The target was an NFACT RNA binding domain-containing protein from Bacillales, possibly a single domain of it.

Target sequence: TVDDIDDIRDELAEQGFMKQRKQSKKKKQSKIQLQTYHSTDGDTILVGKNNKQNDYLTNKKARKNHLWFHTKDIPGSHVVILNESPSETTIKEAAMLAGYFSKAGSSAQIPVDYTEIRHVHKPSGAKPGFVTYDSQKTLFA

Starting antibody Fv, numbered sequentially along each chain: VH: QVQLVESGGGVVQPGRSLRLSCAASGFTFKDFLMHWVRQAPGKGLEWVALISYEGSLKYYSDSVKGRFTISRDNSKNTLYLQLKSLRPDDTAVYYCVGGDSRGGSDGFDHWGQGTLVTVSS VL: DIQMTQSPSSLSASIGDRVTITCRASRHIGYRFNWYQHKPGRAPKLLIYEISSLEAGVPSRFSGSGSGTDFTFTISSLQPEDFATYYCQQDTILTSAFGGGTKVDIK

Modelled complex:
């Protein structure tokens, strides 16, 4: 189903971070809240679901050596693996998340680009979430 | 500075074909989803079709699916719409539209002035 | 696929009035929801994207809110240049759709 990706969710984010947000209105504006997933190999994967979250994830939260994922040919979420040396399994799962959270939705076999954050740039004056990038590899998810 | 200029509209008989073109300038054309939107006389806006940045994905409204084909040439900064098997209810102003840029959700922020297609006998 | 029900279809208002327009989607939609202004003889103009983000150069009297299936567009104090037709739009997965429009006339 479309929920297969949820199996890699970050337990901390589901139980503490997301639950805490629903229970307390006073925390609604303190931090930009990203969706957190755990890969099969235990790596943390972050997903931005709108322009503000994408901008924060890519330009503030992630470090230069983290891998960044985005669909090649259609708009969608920014996805970042926090492990600087992730397994191939984690890379494939991050690409699946990028495809799922794109305008193509659950369509199969869409190309997903990935590169290190150091190669992802927000041009001066660009709207939140807009970036250019290079040095990418492509994976079909 | 941003310009989208449509051409190819005109008066045609039902069942005939037309090809619309849209010349783009003032922005990085290849980084935008491109759309066609139309407005029939006295009616609201109707989304018609989209094409992805490199053209690998194309989607159509049900009203035109199977009859219209969207395409783009990024080397010429040009968007196209091939209209086949035209009907009187295809009569409308057709707008060339630039939508979401890479990595973002921008809305339809670039519009041409439109080209009129009239389908009548 | 996703139907947008925009209301009212028309309204009359005086300069200075607060104007509210609503849209209801036939199912939950995410953040890809926008509002446009369209004046006769001109191309439509984006006012608000991602539900509540104001496009550059658009006056702050325009605002948007909502989530899920229910969305609201507001002009806090109507100005002479605001007489136009307004459209909501969902642009979520695969295809897109506009609401039927709301014509705002001077009273």
């Amino acid at each position: 189903t479309v929920d297969d990706i949820d199996d890699i969710r970050d337990e901390l984010a589901e139980q503490g971070f997301m639950k805490q947000r629903k229970q307390s209105k006073k925390k609604k504006q303190s931090k930009i809240q990203l969706q957190t997933y755990h890969s099969t190999d235990g790596d943390t994967i972050l997903v931005g679901k709108n322009n503000k979250q994408n901008d924060y994830l890519t330009n503030k939260k992630a470090r230069k050596n983290h891998l960044w994922f985005h669909t090649k040919d259609i708009p969608g979420s920014h996805v970042v693996i926090l492990n600087e040396s992730p397994s191939e399994t984690t890379i494939k799962e991050a690409a699946m998340l990028a495809g799922y959270f794109s305008k193509a939705g659950s369509s199969a076999q869409i190309p997903v680009d990935y590169t290190e954050i150091r190669h992802v740039h927000k041009p001066s004056g660009a709207k939140p979430g807009f970036v250019t990038y290079d040095s990418q590899k492509t994976l079909f998810a | 500075q941003v310009q989208l200029v449509e051409s190819g509209g005109g008066v045609v008989q039902p069942g005939r074909s037309l090809r619309l073109s849209c010349a783009a300038s003032g922005f990085t054309f290849k980084d935008f989803l491109m759309h066609w939107v139309r407005q029939a006389p006295g009616k609201g806006l109707e989304w018609v079709a989209l094409i992805s940045y490199e053209g690998s994905l194309k989607y159509y409204s049900d009203s035109v699916k199977g009859r219209f084909t969207i395409s783009r040439d990024n080397s010429k900064n040009t968007l196209y719409l091939q209209l086949k098997s035209l009907r009187p209810d295809d009569t409308a102003v057709y707008y060339c539209v630039g939508g979401d840029s890479r990595g973002g959700s921008d809305g339809f922020d670039h519009w041409g002035q439109g080209t009129l297609v009239t389908v009548s006998s | 696929d996703i139907q947008m029900t925009q209301s009212p279809s028309s309204l009359s208002a005086s300069i200075g009035d607060r104007v509210t327009i609503t849209c209801r989607a036939s199912r939950h939609i995410g953040y890809r929801f926008n509002w446009y202004q369209h004046k006769p003889g001109r191309a439509p103009k984006l006012l608000i994207y991602e539900i509540s983000s104001l496009e550059a150069g658009v006056p702050s009297r325009f605002s948007g809110s909502g989530s899920g299936t229910d969305f609201t567009f507001t002009i806090s104090s109507l100005q002479p240049e605001d007489f136009a037709t307004y459209y909501c739009q969902q642009d979520t997965i695969l295809t897109s759709a506009f609401g039927g429009g709301t014509k705002v006339d001077i009273k």

Every structure and outcome here came from computational prediction, and nothing was measured in an assay.

## Heavy-chain S52E and G103N

We begin with heavy-chain S52E in CDR-H2 and G103N in CDR-H3. With the starting design as the reference, the pair sharply lowered predicted affinity. S52 had hydrogen-bonded to target D73, and the backbone of G103 to target H78. The variant could not be placed reliably on the target, so we had no new contacts to read. A glutamate beside D73 might be repelled, and asparagine might crowd the glycine site, but we could not separate the two. Neither was kept.

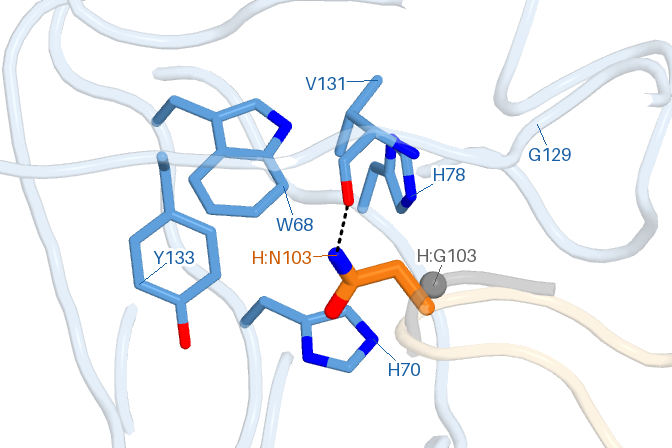
Heavy-chain G103N with target H70, H78 and V131, showing the old side chain in gray, the new one in orange and target residues in blue. The close-ups each come from a single predicted structure, whose polar contacts are dashed; only those that persist from model to model count as bonds in the text.

## Heavy-chain G104S

Heavy-chain G104S, in CDR-H3, strengthened predicted binding. The glycine had only brushed target N51, P75 and G129. Serine hydrogen-bonded to the backbone of target P128 and packed against G129 and F130. A small polar side chain apparently filled some spare room along this loop, and the variant became the reference.

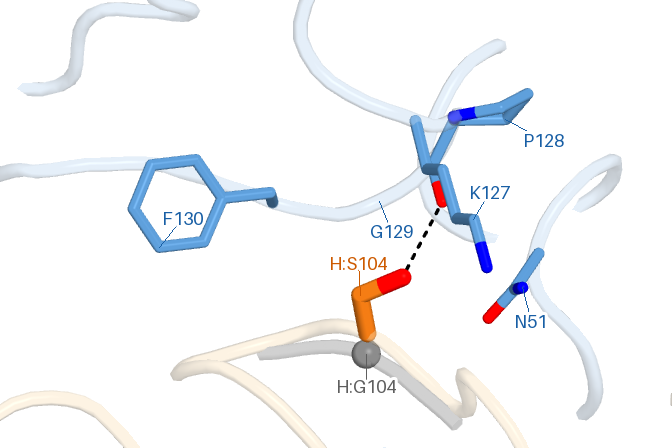
Heavy-chain G104S with target N51 and the loop from K127 to F130.

## Light-chain I93G

After light-chain I93G, in CDR-L3, the model showed a gain in affinity over the reference. The isoleucine had made little contact with target K103, whereas the glycine backbone hydrogen-bonded to it. Next door, light-chain L94 traded its backbone hydrogen bond with K103 for packing, and heavy-chain D31 gained packing on target F130. Removing a side chain branched close to the backbone may have let the loop settle. We carried G93 forward.

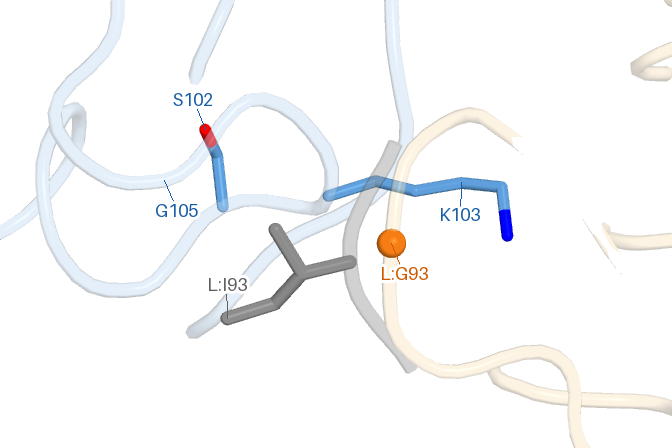
Light-chain I93G with target S102, K103 and G105.

## Heavy-chain S101G and S105F

Against that reference, heavy-chain S101G and S105F, both in CDR-H3, raised predicted affinity. Position 101 gave up most of its contact with target F130, and heavy-chain F32 now packed there. F105 kept the backbone hydrogen bond to target N51 and added packing on N51, P75 and G76.

Notice that the gain came despite losses: heavy-chain R102 stopped packing on F130, and S104 lost hydrogen bonds to target N51 and P128. This variant alone could not tell us which mutation mattered, and both entered the reference.

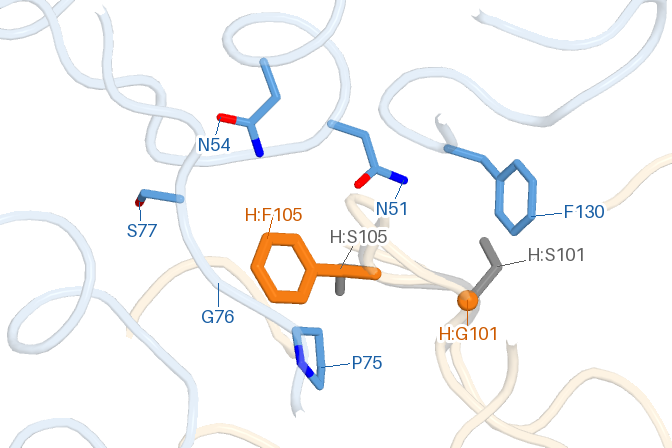
Heavy-chain S101G and S105F with target N51, P75, G76 and F130.

## Heavy-chain R102S and light-chain Y31L

Heavy-chain R102S in CDR-H3, together with light-chain Y31L in CDR-L1, left predicted binding about unchanged. Serine lost the arginine's hydrogen bond to the backbone of target K72, but kept the backbone pairing with target V131 and added a side-chain bond to that same backbone. Leucine only grazed target K49, where tyrosine had packed on K49 and N50. Either both original side chains were dispensable or the effects cancelled. The reference stood.

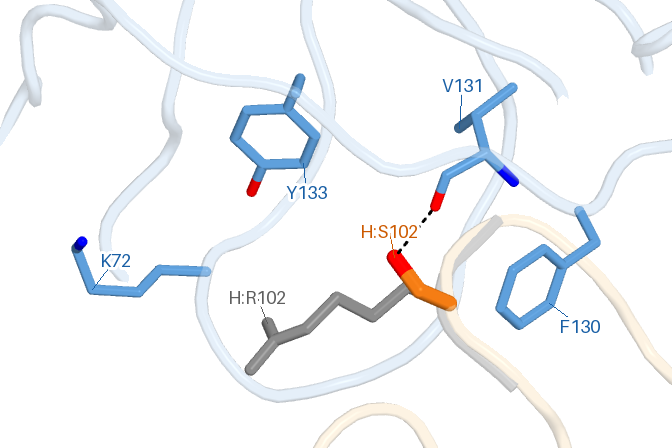
Heavy-chain R102S with target K72, F130, V131 and Y133.

## Heavy-chain D100E

After heavy-chain D100E, in CDR-H3, the antibody showed a predicted loss in affinity. Aspartate had packed on target P75, and the longer glutamate formed a salt bridge with target K103 instead. Heavy-chain D106 gained a hydrogen bond to target N51, while D31 lost its packing on target F130. The new salt bridge apparently did not pay for the lost packing, so we kept D100.

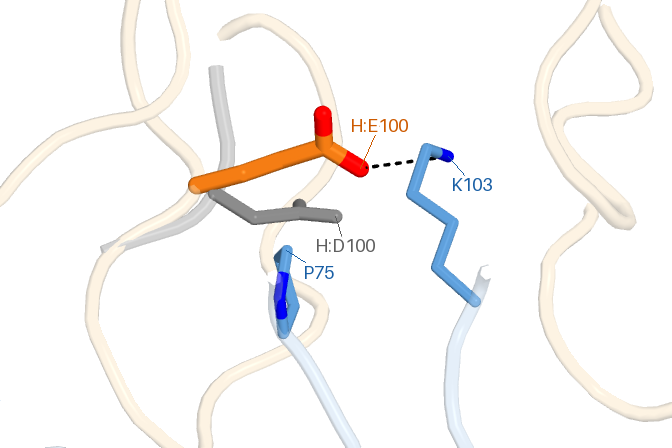
Heavy-chain D100E with target P75 and K103.

## Heavy-chain E54Q and light-chain G93L

Heavy-chain E54Q in CDR-H2 and light-chain G93L kept predicted affinity near the baseline. Glutamine made the same backbone hydrogen bond and packing with target D73 as glutamate had, suggesting that the charge mattered little. Leucine replaced the glycine's hydrogen bond to target K103 with packing. Among the surrounding shifts, heavy-chain D100 gained a salt bridge to K103 and heavy-chain L33 lost its packing there. Neither mutation was retained.

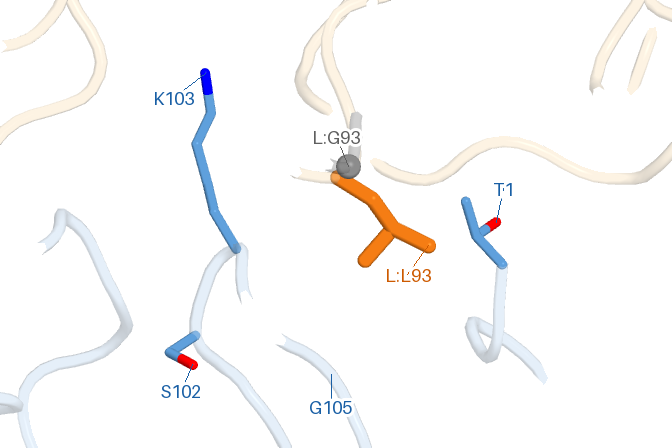
Light-chain G93L with target S102, K103 and G105.

## Heavy-chain G103H

Heavy-chain G103H greatly weakened predicted binding. The backbone hydrogen bond to target H78 disappeared, and the histidine lay against target N51 instead. Heavy-chain R102 lost its bonds to target K72 and V131, and heavy-chain F32 came off target F130. The likely reading is that the ring could not be accommodated where glycine sat, and the loop was displaced. Glycine stayed.

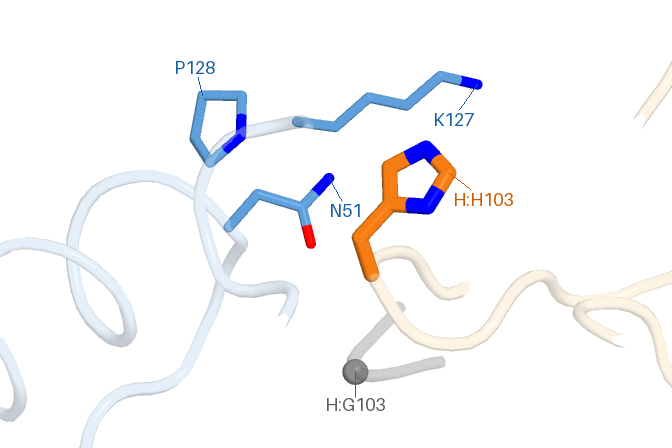
Heavy-chain G103H with target N51, K127 and P128, the old antibody laid onto the new pose.

## Heavy-chain F105S

After heavy-chain F105S, predicted affinity was on a par with the reference. Restoring serine removed the packing on target N51, P75 and G76 but preserved the backbone hydrogen bond to N51. So the ring seemed to contribute little, which pointed to S101G as the likelier source of the earlier paired gain. The reference kept F105.

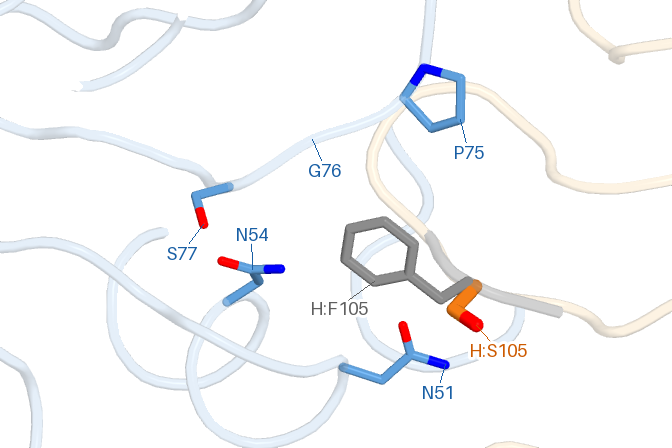
Heavy-chain F105S with target N51, P75 and G76.

## Light-chain D91L

Light-chain D91L, in CDR-L3, lowered predicted affinity far below the baseline. Leucine preserved the backbone hydrogen bond to target K103 but could not make the aspartate's salt bridge. Heavy-chain D100 picked up a salt bridge with that lysine, and heavy-chain D106 a hydrogen bond to target N51, without rescuing the variant. K103 seemed to need a negative charge at this particular position, and we kept D91.

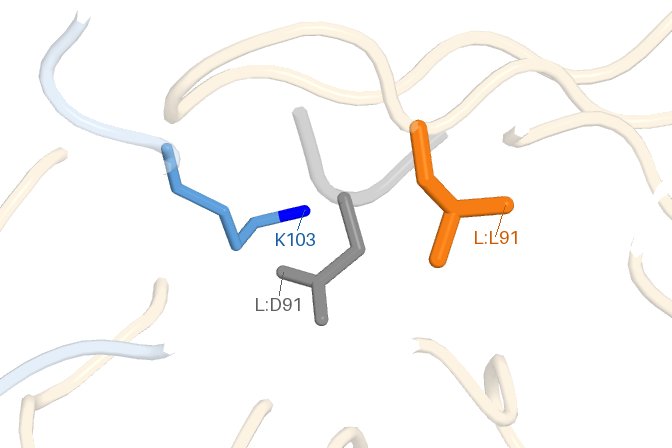
Light-chain D91L with target K103.

## Light-chain G93W

Light-chain G93W made little difference to predicted binding. The glycine's hydrogen bond to target K103 was lost, and tryptophan only skimmed target S102, K103 and G105. Meanwhile light-chain L94 recovered its backbone bond with K103, light-chain R32 bonded to the backbone of target F101, and heavy-chain D100 paired with K103. These neighbors may have compensated, and the reference was unchanged.

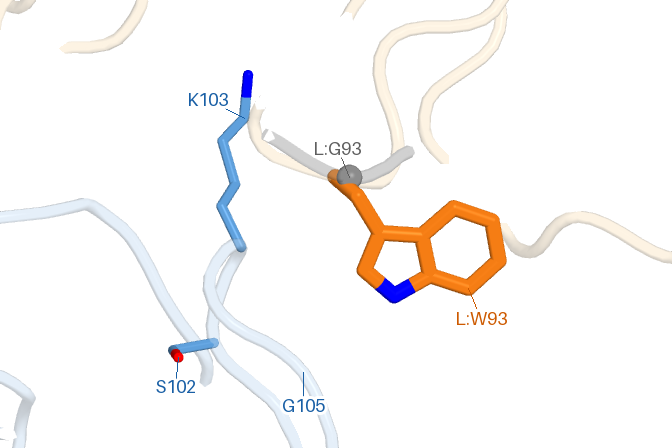
Light-chain G93W with target S102, K103 and G105.

## Heavy-chain D31I

After heavy-chain D31I, in CDR-H1, the model gave roughly the same affinity as the reference. Both side chains packed on target F130. Heavy-chain Y53 gained packing on target K72, while R102 exchanged its hydrogen bond to K72 for packing on target Y133. A hydrophobic residue beside the F130 ring offered no evident advantage, so D31 remained.

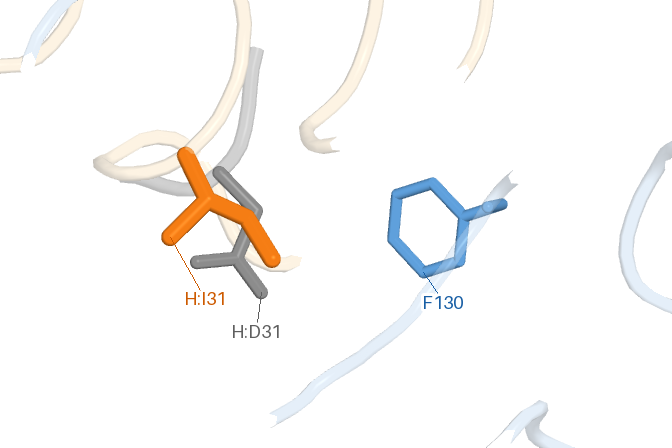
Heavy-chain D31I with target F130.

## Light-chain Y49L

Light-chain Y49L, a framework mutation, lowered predicted affinity from the baseline. Tyrosine had packed on target K127, whereas leucine lost that contact and merely brushed target N51. Heavy-chain D106 also stopped packing on K127, and D31 on target F130. An aromatic face suits the long side chain of a lysine, and leucine probably could not offer the same support. We kept the tyrosine.

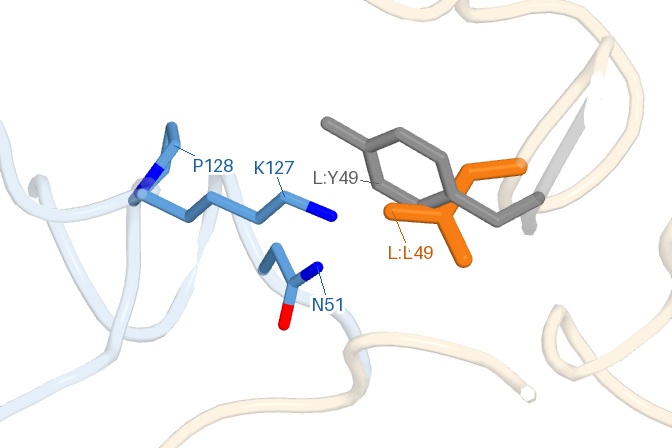
Light-chain Y49L with target N51, K127 and P128.

## Heavy-chain S104Y

Heavy-chain S104Y weakened predicted binding by a large margin. Like serine, tyrosine packed on target G129 and F130, and it also reached target K127, where heavy-chain D106 gained a salt bridge. But heavy-chain F32 lost its packing on F130, and R102 its backbone pairing with target V131. The site apparently had room for serine, while a large ring disturbed the contacts around it. S104 was retained.

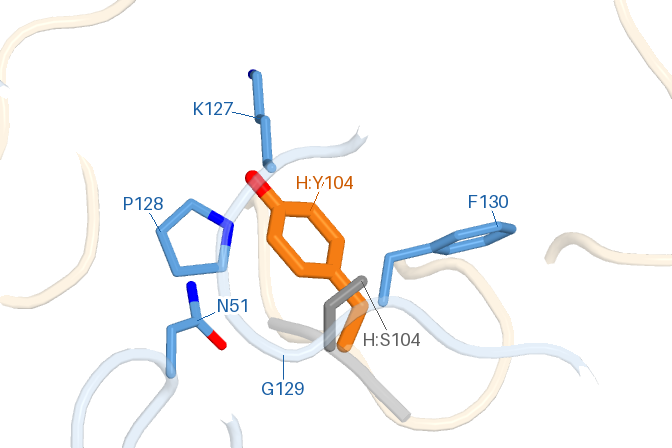
Heavy-chain S104Y with target K127, P128, G129 and F130.

## Light-chain G93D

After light-chain G93D, predicted affinity was level with the reference. Aspartate lost the glycine's backbone hydrogen bond and hardly met target K103, despite their opposite charges. Once again heavy-chain D100 paired with K103, and light-chain R32 bonded to target F101. We kept glycine, but with leucine, tryptophan and aspartate all tolerated, the original gain may have come more from removing isoleucine than from glycine itself.

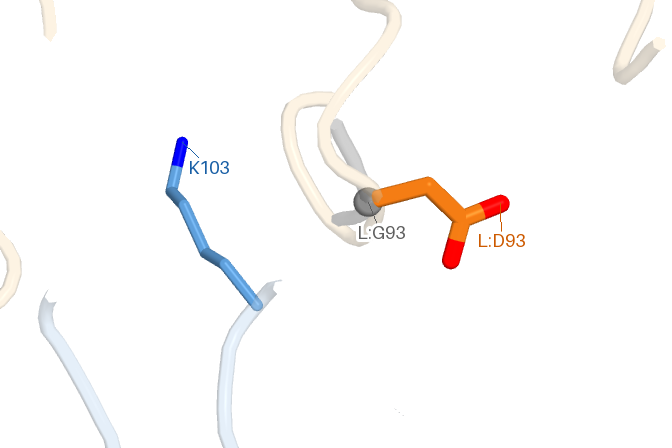
Light-chain G93D with target K103.

## Heavy-chain G103M and F105A

Heavy-chain G103M and F105A together brought predicted affinity below the baseline. Methionine kept the backbone hydrogen bond to target H78 and packed on target W68, H70, H78, V131 and Y133. Alanine kept the backbone bond to target N51 but lost the ring's packing. Light-chain R32 gained contact with target P75, while heavy-chain R102 lost its backbone pairing with V131.

Since serine had been tolerated at 105, methionine was the likelier cause, though it was never tested alone. Its extra packing may have come at the expense of the loop's fit. Neither mutation was kept.

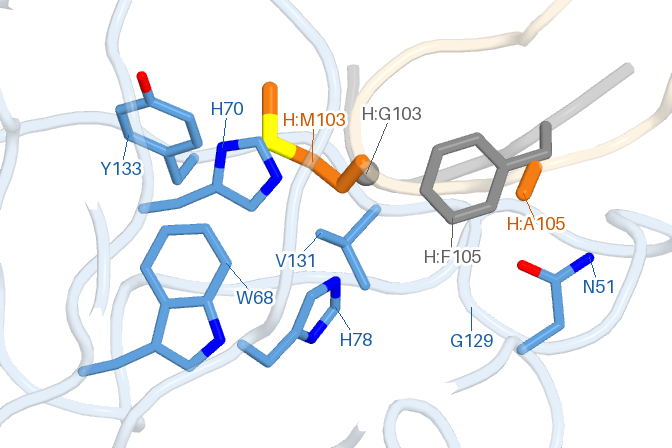
Heavy-chain G103M and F105A with target N51, W68, H70, H78, V131 and Y133.

## What the predictions favor

The best design carried heavy-chain S101G, G104S and S105F and light-chain I93G. Its predicted binding was far better than that of the start, and its interface was modelled with confidence.

Its sequence: VH: QVQLVESGGGVVQPGRSLRLSCAASGFTFKDFLMHWVRQAPGKGLEWVALISYEGSLKYYSDSVKGRFTISRDNSKNTLYLQLKSLRPDDTAVYYCVGGDGRGSFDGFDHWGQGTLVTVSS VL: DIQMTQSPSSLSASIGDRVTITCRASRHIGYRFNWYQHKPGRAPKLLIYEISSLEAGVPSRFSGSGSGTDFTFTISSLQPEDFATYYCQQDTGLTSAFGGGTKVDIK

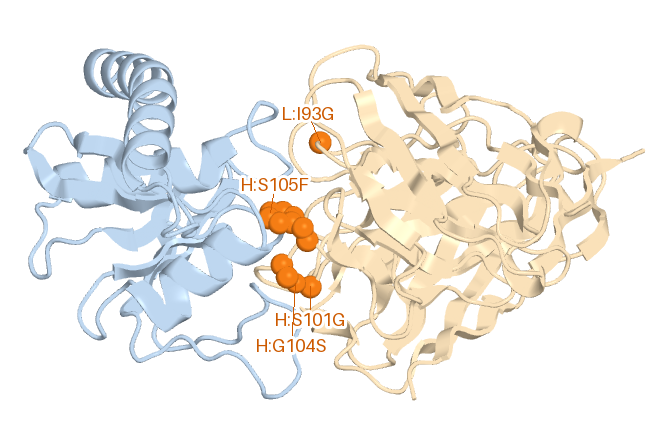
The whole complex, with the target in pale blue, the antibody in pale orange and side chains that differ from the start as orange spheres.

So what did this target want? The predictions favored specific partners for its lysines: an acid at light-chain 91 for target K103, and an aromatic ring at light-chain 49 for target K127. K127 also formed salt bridges with light-chain E55 and heavy-chain D109, which were never varied. Target D73 was held by CDR-H2 through backbone hydrogen bonds and the small hydroxyl side chains of heavy-chain S52 and S56.

In heavy-chain CDR-H3, they favored compact residues: aspartate at 100 against target P75, probably glycine at 101, glycine at 103 by target H78, and serine at 104 against target G129 and F130. Heavy-chain 31 and 105 were more forgiving, as was light-chain 93 once isoleucine was gone.

The predictions argued against removing the light-chain D91 charge or Y49 ring, lengthening heavy-chain D100, and adding bulk at heavy-chain 103 or 104. Each variant with such bulk that could be placed on the target lost the backbone pairing of heavy-chain R102 with target V131, and preserving that loop's fit appeared to matter more than adding contacts.